The target is an aspartate/glutamate/uridylate kinase domain-containing protein from Gammaproteobacteria.

Target sequence: MSVIIIKLGGSLMRSAELSSWLKSINSVSINSNIIIVPGGGEFADSVRSLQKTHELGDVTAHKMALLAMCQYGYLLAGMNSKLYIVDGIDLLPSHLGKNVPLIWLPTALIDDDSEIAANWDFTSDSIALWLATKLSATKLVLVKSVELNDAKESIRNHINNHSIDQGFQKLSELYQGEILFFEKSQASNLLDLI

Starting nanobody sequence: QVQLQESGGGLVQAGGSLRLSCAASGSTFGLNTMDWDRQAPGKQRELVATINILGNANYADSVKGRFTISRDNAKNTVYLQMNSLKPEDTAVYYCNALVIPLSGTLTRYWGQGTQVTVSS

All structures and binding outcomes here are computed predictions, not measurements.

Round 1 changes leucine 102 to phenylalanine and leucine 106 to tyrosine, both in the binder's CDR3 (numbering is sequential along each chain). Leu102 nestles among the target's Leu109, Asn119, Phe122, Ile127 and Trp130, with a backbone hydrogen bond to Glu115, while Leu106 rests on target Leu174. Predicted affinity falls, and the starting design remains the parent sequence. No reliable complex emerges; either ring may be too bulky for its site.

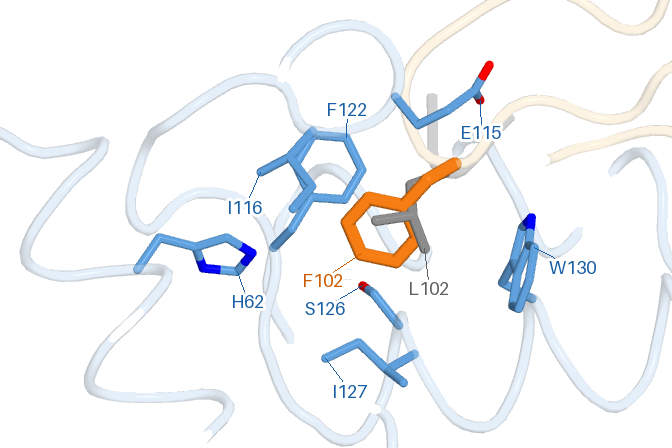
Leucine 102 to phenylalanine, with the old side chain gray, the new one orange, and target residues including Phe122, Ile127 and Trp130 blue. In every panel, a dashed line is a polar contact in that particular model; the text goes by what most predictions agree on, which may be fewer bonds.

Round 2 takes leucine 102 to proline and serine 103 to asparagine. Next to the leucine's hydrophobic site, Ser103 hydrogen-bonds through its backbone to target Asn119. The pair lowers predicted affinity and leaves the docking uncertain. Proline could distort the loop, though its effect cannot be separated from the asparagine's.

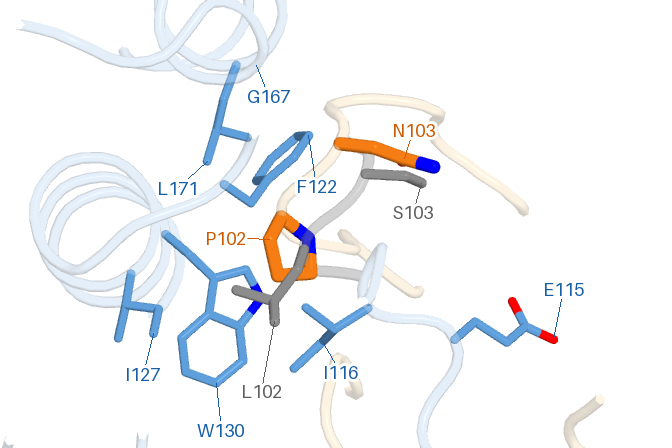
Leucine 102 to proline and serine 103 to asparagine, near target Glu115, Phe122 and Trp130.

In round 3 the only substitution is isoleucine 100 to valine, at a CDR3 residue whose backbone bonds to target Trp130. Predicted affinity falls, with no dependable placement of the binder. Valine could make the same backbone bond, so the missing methylene probably matters for packing or loop shape.

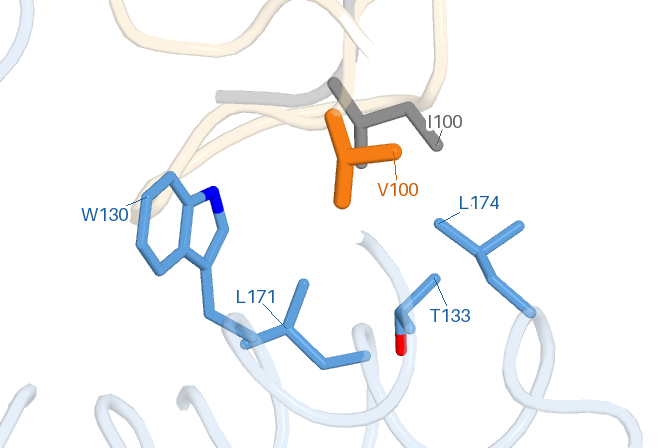
Isoleucine 100 to valine, with target Trp130, Thr133, Leu171 and Leu174.

Round 4 combines glycine 30 to leucine in CDR1 with serine 103 to arginine. Gly30 only grazes target Trp130 and Lys134, and Ser103 has its backbone bond to target Asn119. Predicted affinity drops. The modelled complex is too uncertain to interpret, although either larger side chain might crowd the interface.

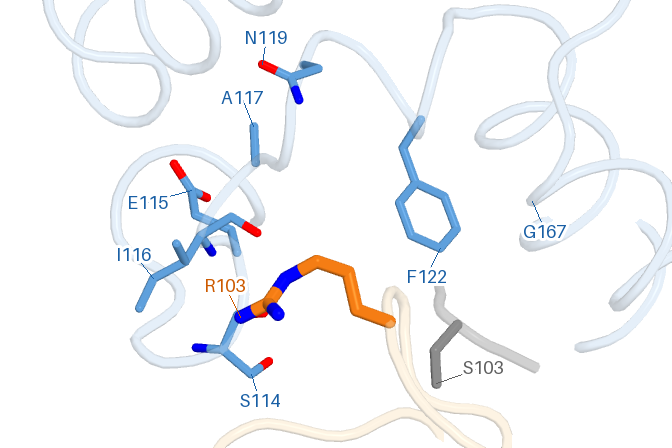
Serine 103 to arginine, with target Glu115, Asn119 and Phe122.

Round 5 changes glycine 30 to alanine and, in CDR3, proline 101 to arginine. Both old residues make only glancing contact, Gly30 with target Trp130 and Lys134, and Pro101 with target Glu115, Trp130 and Leu171. Predicted affinity rises, and this becomes the parent sequence. Arg101 lies against target Glu115 and forms a salt bridge with it, while Ala30 stays as peripheral as the glycine. The binder gives up hydrogen bonds from Ser27 to target Asp112 and from Thr105 to target Lys170, along with Phe29's contact with Glu115. The new charge pair is the likelier source of the gain, but alanine may also help by stiffening CDR1.

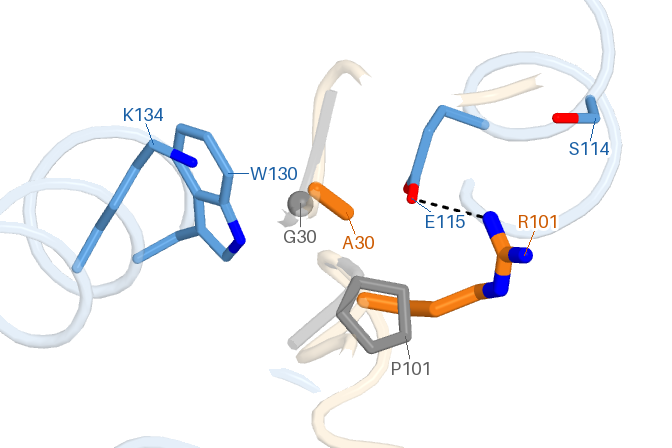
Proline 101 to arginine and glycine 30 to alanine, with target Ser114, Glu115, Trp130 and Lys134.

Round 6 tests leucine 102 to histidine alone, where the leucine is surrounded by target residues including Leu109, Phe122, Ile127 and Trp130. Predicted affinity falls sharply, and no convincing binding mode appears. A polar, flat imidazole is presumably a poor replacement for a branched hydrocarbon in such an oily site.

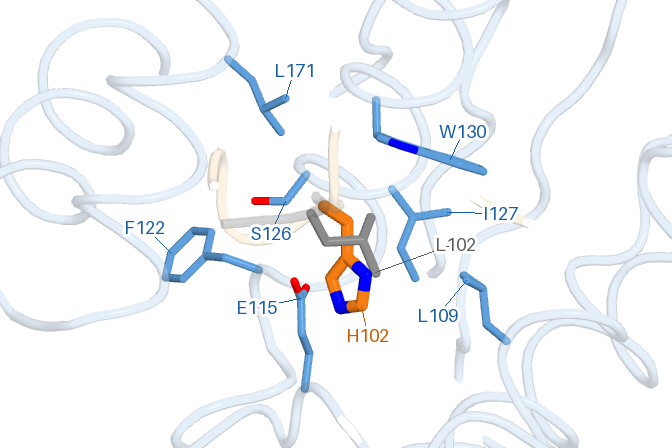
Leucine 102 to histidine, among target Leu109, Phe122, Ile127 and Trp130.

Serine 103 to glycine and leucine 106 to phenylalanine make up round 7. The serine's backbone bonds to target Asn119, and the leucine leans on target Leu174. The result is a fall in predicted affinity, without a trustworthy structure to explain it. Glycine may loosen the loop, or an aromatic ring may fit poorly at 106, a possibility in round 1 too.

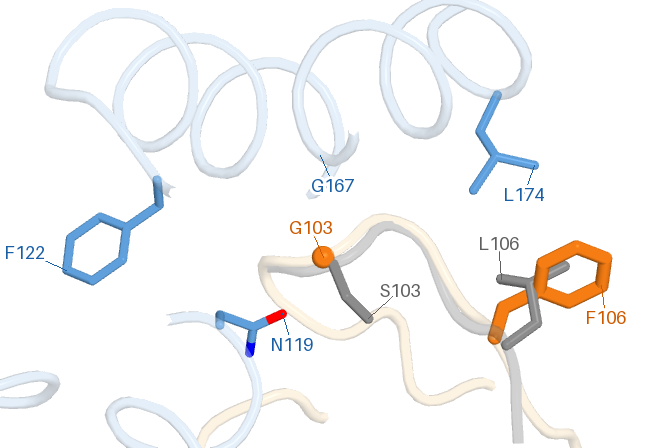
Serine 103 to glycine and leucine 106 to phenylalanine, with target Asn119, Phe122 and Leu174.

Round 8 changes serine 27 to tyrosine and phenylalanine 29 to tyrosine in CDR1. Ser27 skims target Asp112 and Ser114; Phe29 sits against target Ala108, Leu109 and Trp130, with a backbone bond to Lys134. Predicted affinity is essentially unchanged, so the parent sequence stays. Tyr27 merely brushes target Glu115, but Tyr29 packs more widely and hydrogen-bonds to target Asp112 and Glu115. Meanwhile CDR3 loses its hold on target Asn119, so gains and losses may cancel.

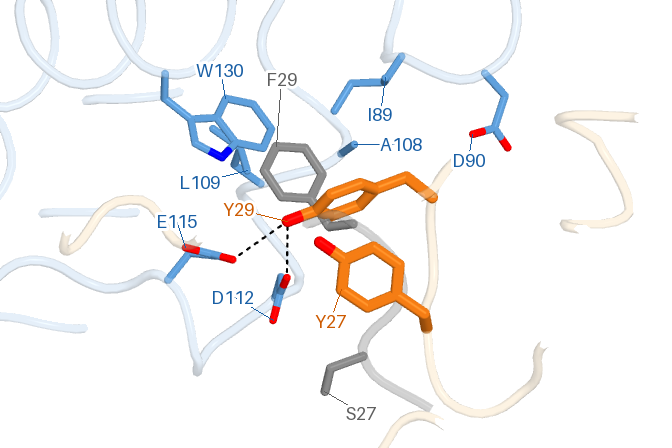
Phenylalanine 29 to tyrosine and serine 27 to tyrosine, with target Ile89, Asp112, Glu115 and Trp130.

Round 9 takes glycine 104 to arginine, at a CDR3 position in faint contact with target Lys170, Leu171 and Leu174. There is a steep fall in predicted affinity, and the binder cannot be placed with confidence. The loop may need glycine's small size or backbone freedom, and a positive charge near Lys170 could add to the cost.

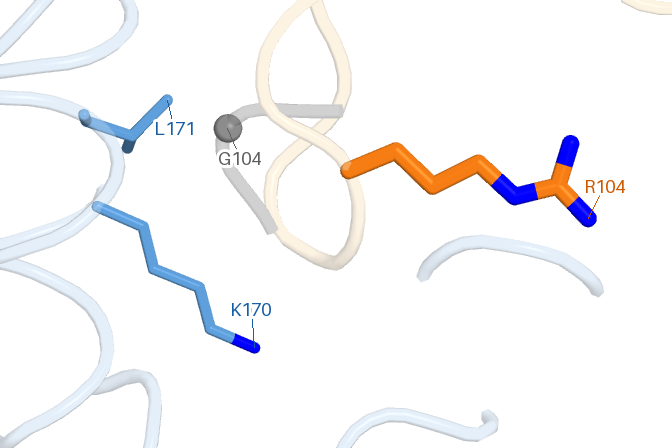
Glycine 104 to arginine, beside target Lys170 and Leu171.

Round 10 changes leucine 106 to glutamine, at the residue resting on target Leu174. Predicted affinity rises strongly, and the substitution enters the parent sequence. Gln106 still lies on Leu174. Elsewhere, binder Asn56 gains a hydrogen bond to the backbone of target Met1, while Leu102 and Ser103 let go of target Asn119. Glutamine may suit a partly exposed site, packing with its methylenes while its amide faces water, but the contacts do not explain so large a gain.

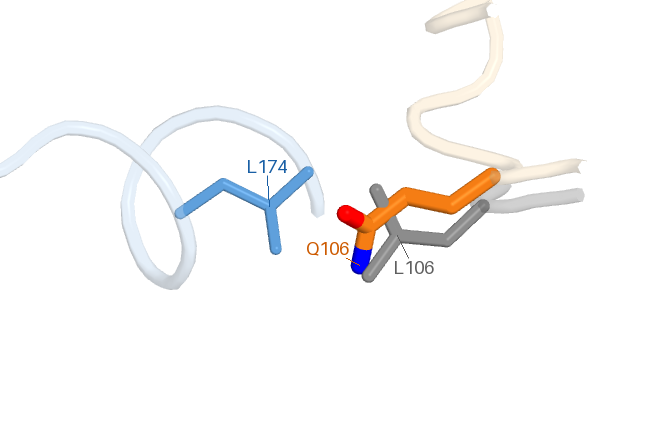
Leucine 106 to glutamine, next to target Leu174.

In round 11 the substitution is leucine 31 to phenylalanine, at a CDR1 residue whose backbone bonds to target Lys134. Predicted affinity holds about level, and the change is not kept. Phe31 is left with only a light touch on the lysine, but binder Asn32 now packs and hydrogen-bonds there, apparently making up the difference.

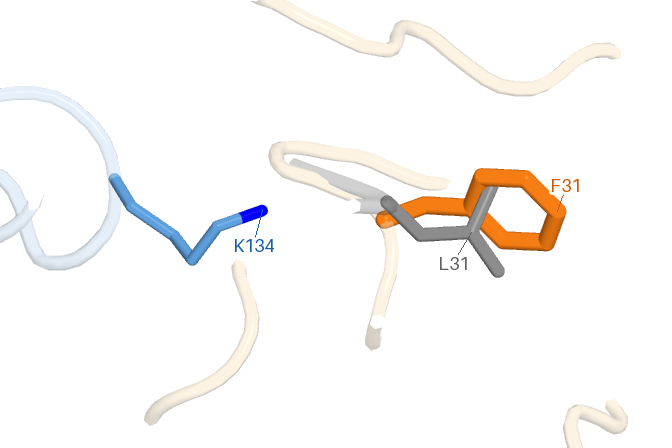
Leucine 31 to phenylalanine, next to target Lys134.

Round 12 pairs leucine 54 to phenylalanine with arginine 101 to tyrosine. Leu54, in CDR2, covers a hydrophobic patch of target Val3, Pro93, Leu96 and Leu135. Arg101, in this model of the parent sequence, just brushes target Trp130 and Leu171. Predicted affinity falls a long way. Phe54 no longer touches Val3, and binder Asn56 loses its bond to target Met1, while Tyr101 lies against target Glu115 with no charge to offer it. A poorer fit in CDR2, the lost positive charge or both could be responsible.

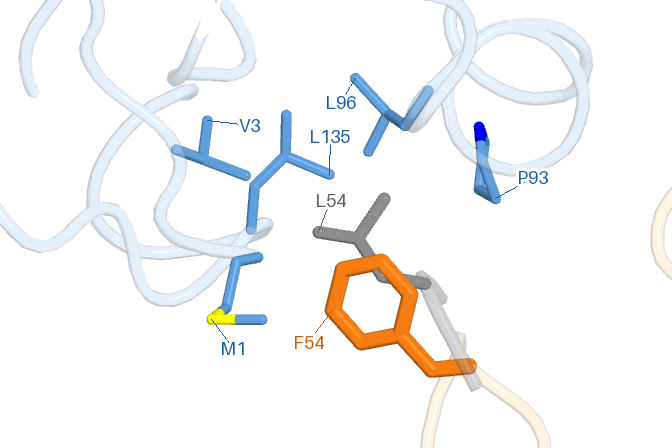
Leucine 54 to phenylalanine, with target Met1, Val3, Pro93, Leu96 and Leu135.

Round 13 changes valine 99 to aspartate and threonine 107 to tyrosine, at CDR3 positions with no consistent contact with the target. Predicted affinity rises, and both join the parent sequence. Asp99 forms a salt bridge with target Lys134, while Tyr107 stays unengaged. The backbone of binder Ile100 also bonds to Lys134, and Arg101 gains a salt bridge to target Asp112. In exchange, Phe29 leaves target Ala108 and Trp130, and Leu102 leaves target Leu109. Pairing the lysine with an acid is the natural explanation, though an indirect contribution from the tyrosine cannot be excluded.

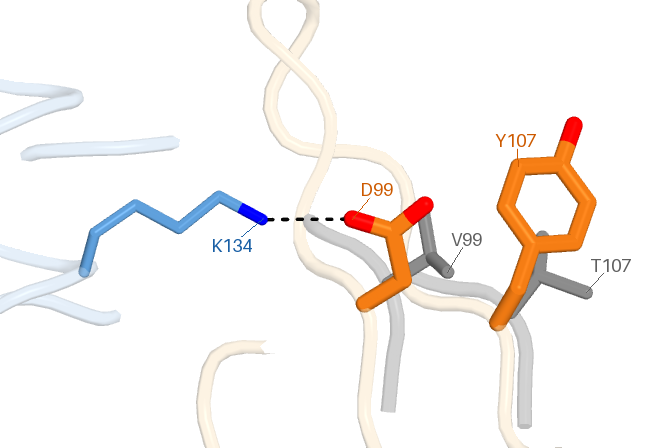
Valine 99 to aspartate and threonine 107 to tyrosine, with target Lys134.

Round 14 takes phenylalanine 29 to histidine, with Phe29 now lacking any stable partner on the target. Predicted affinity hardly moves, and the parent sequence stands. His29 meets target Ala108, Trp130 and Lys134 and hydrogen-bonds to Asp112, but Ile100 loses its bond to Lys134 and Leu102 slips off target Phe122. As in round 8, contacts gained in CDR1 seem to be paid for in CDR3.

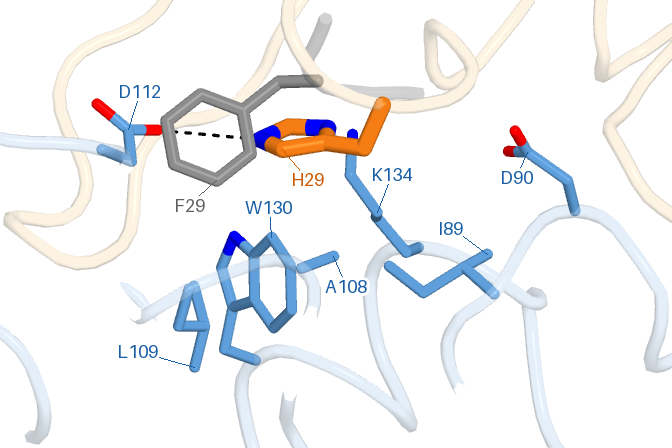
Phenylalanine 29 to histidine, with target Ala108, Asp112, Trp130 and Lys134.

Round 15 brings asparagine 56 to isoleucine and leucine 102 to asparagine. Asn56, in CDR2, rests on target Met1 and bonds to its backbone; Leu102 contacts target Phe122, Ile127 and Trp130 and has its backbone bond to Glu115. Predicted affinity drops heavily. Ile56 scarcely reaches Met1, Asn102 retains only Trp130, and binder residues 54, 100 and 101 shed contacts too. The result fits the poor tolerance of polarity at 102 suggested by round 6, although the lost bond at 56 may share the blame.

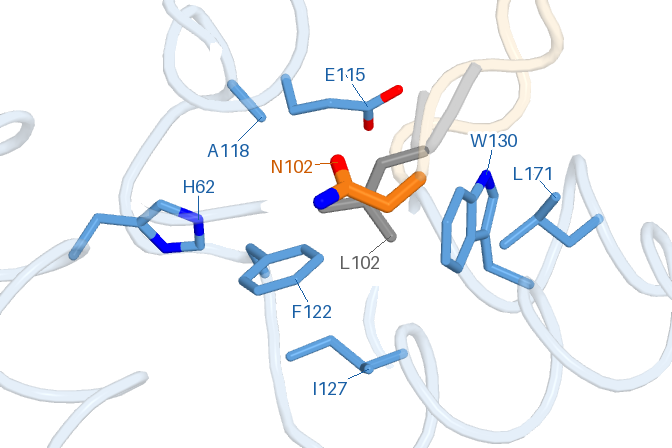
Leucine 102 to asparagine, with target Glu115, Phe122, Ile127 and Trp130.

Round 16 changes asparagine 56 to phenylalanine and glycine 104 to tyrosine. Asn56 holds target Met1, and Gly104 sits at the fringe of target Lys170, Leu171 and Leu174. A large fall in predicted affinity follows. Phe56 touches Met1 without the hydrogen bond, Tyr104 spreads over target Phe122, Gly167, Lys170 and Leu171, and binder Leu54 parts from target Val3. The added packing may be outweighed by the loosened CDR2 or by the cost of replacing glycine, which would agree with round 9.

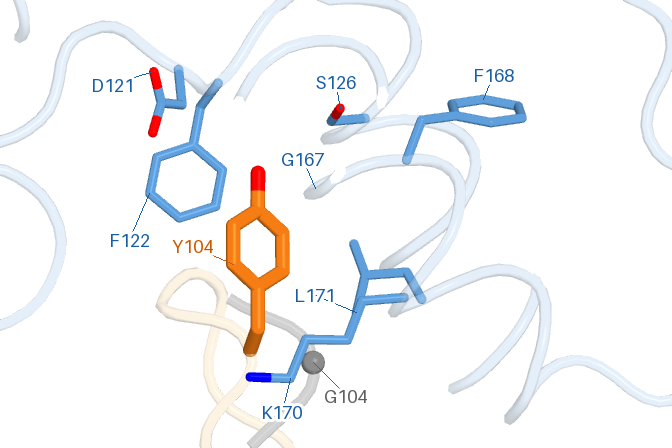
Glycine 104 to tyrosine, with target Phe122, Gly167, Lys170 and Leu171.

Round 17 combines phenylalanine 29 to arginine with leucine 54 to tyrosine. Phe29 is disengaged, while Leu54 lies on target Val3, Leu96 and Leu135. Predicted affinity falls. Arg29 forms salt bridges with target Asp112 and Glu115 but comes close to the like charge of Lys134, which loses its bridge to binder Asp99. Tyr54 bonds to the backbone of Leu135 and trades Val3 for target Pro93, and binder Asn56 comes away from target Met1. Charge repulsion and an oversized ring in CDR2 are both plausible causes.

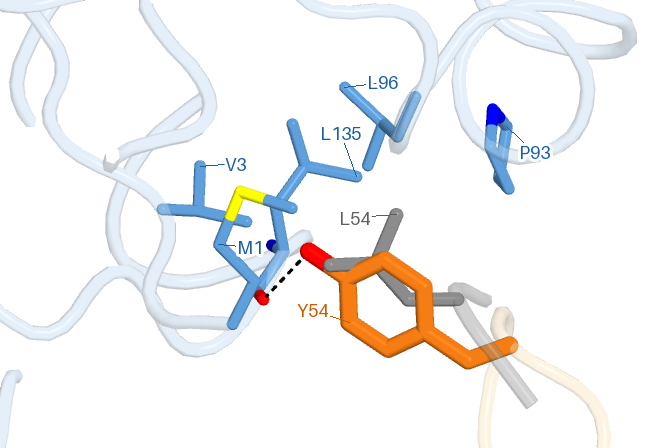
Leucine 54 to tyrosine, with target Met1, Val3, Pro93, Leu96 and Leu135.

The best design overall is the parent sequence from round 13, carrying glycine 30 to alanine, valine 99 to aspartate, proline 101 to arginine, leucine 106 to glutamine and threonine 107 to tyrosine. Its predicted affinity is far above that of the start, and its interface is modelled with confidence.

Final sequence: QVQLQESGGGLVQAGGSLRLSCAASGSTFALNTMDWDRQAPGKQRELVATINILGNANYADSVKGRFTISRDNAKNTVYLQMNSLKPEDTAVYYCNALDIRLSGTQYRYWGQGTQVTVSS

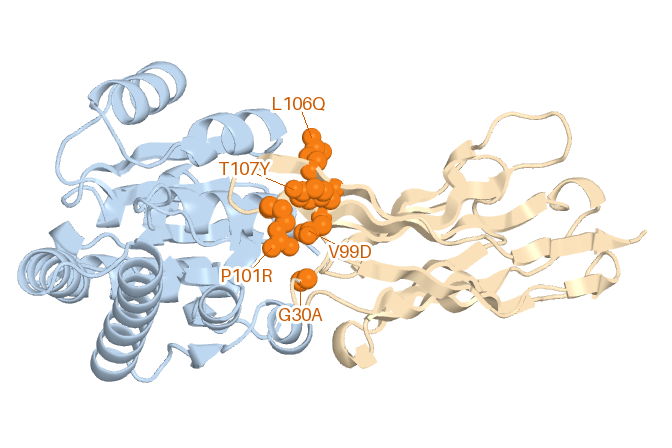
The whole final complex, with the target pale blue, the binder pale orange, and side chains that differ from the start as orange spheres.

Against this target, the predictions favor moderately sized hydrophobic side chains flanked by complementary charges. In CDR3, Leu102 fits against target Phe122, Ile127 and Trp130, and Ile100 touches target Thr133 and Leu174 while its backbone bonds to Trp130 and Lys134. An acid at 99 pairs with target Lys134, which binder Ala30 and Asn32 also hold, and arginine at 101 bridges to target Asp112 and Glu115, though neither charge is tested alone. Ser103 rests on target Phe122, and glutamine at 106, over target Leu174, gives the one gain traceable to a single substitution. In CDR2, the models favor aliphatic Ile53 and Leu54 around target Leu135, with Asn56 bonding to the backbone of target Met1.

The predictions argue against a polar residue at 102, trimming Ile100, or a large side chain in place of Gly104. More tentatively, since the evidence comes from paired substitutions, they disfavor aromatic rings at 54, 101, 102 and 106, proline at 102, hydrophobic residues at 56, and replacing Ser103. Extra contacts from position 29 bring no predicted benefit in any variant tried, so a new contact is best judged together with whatever it displaces.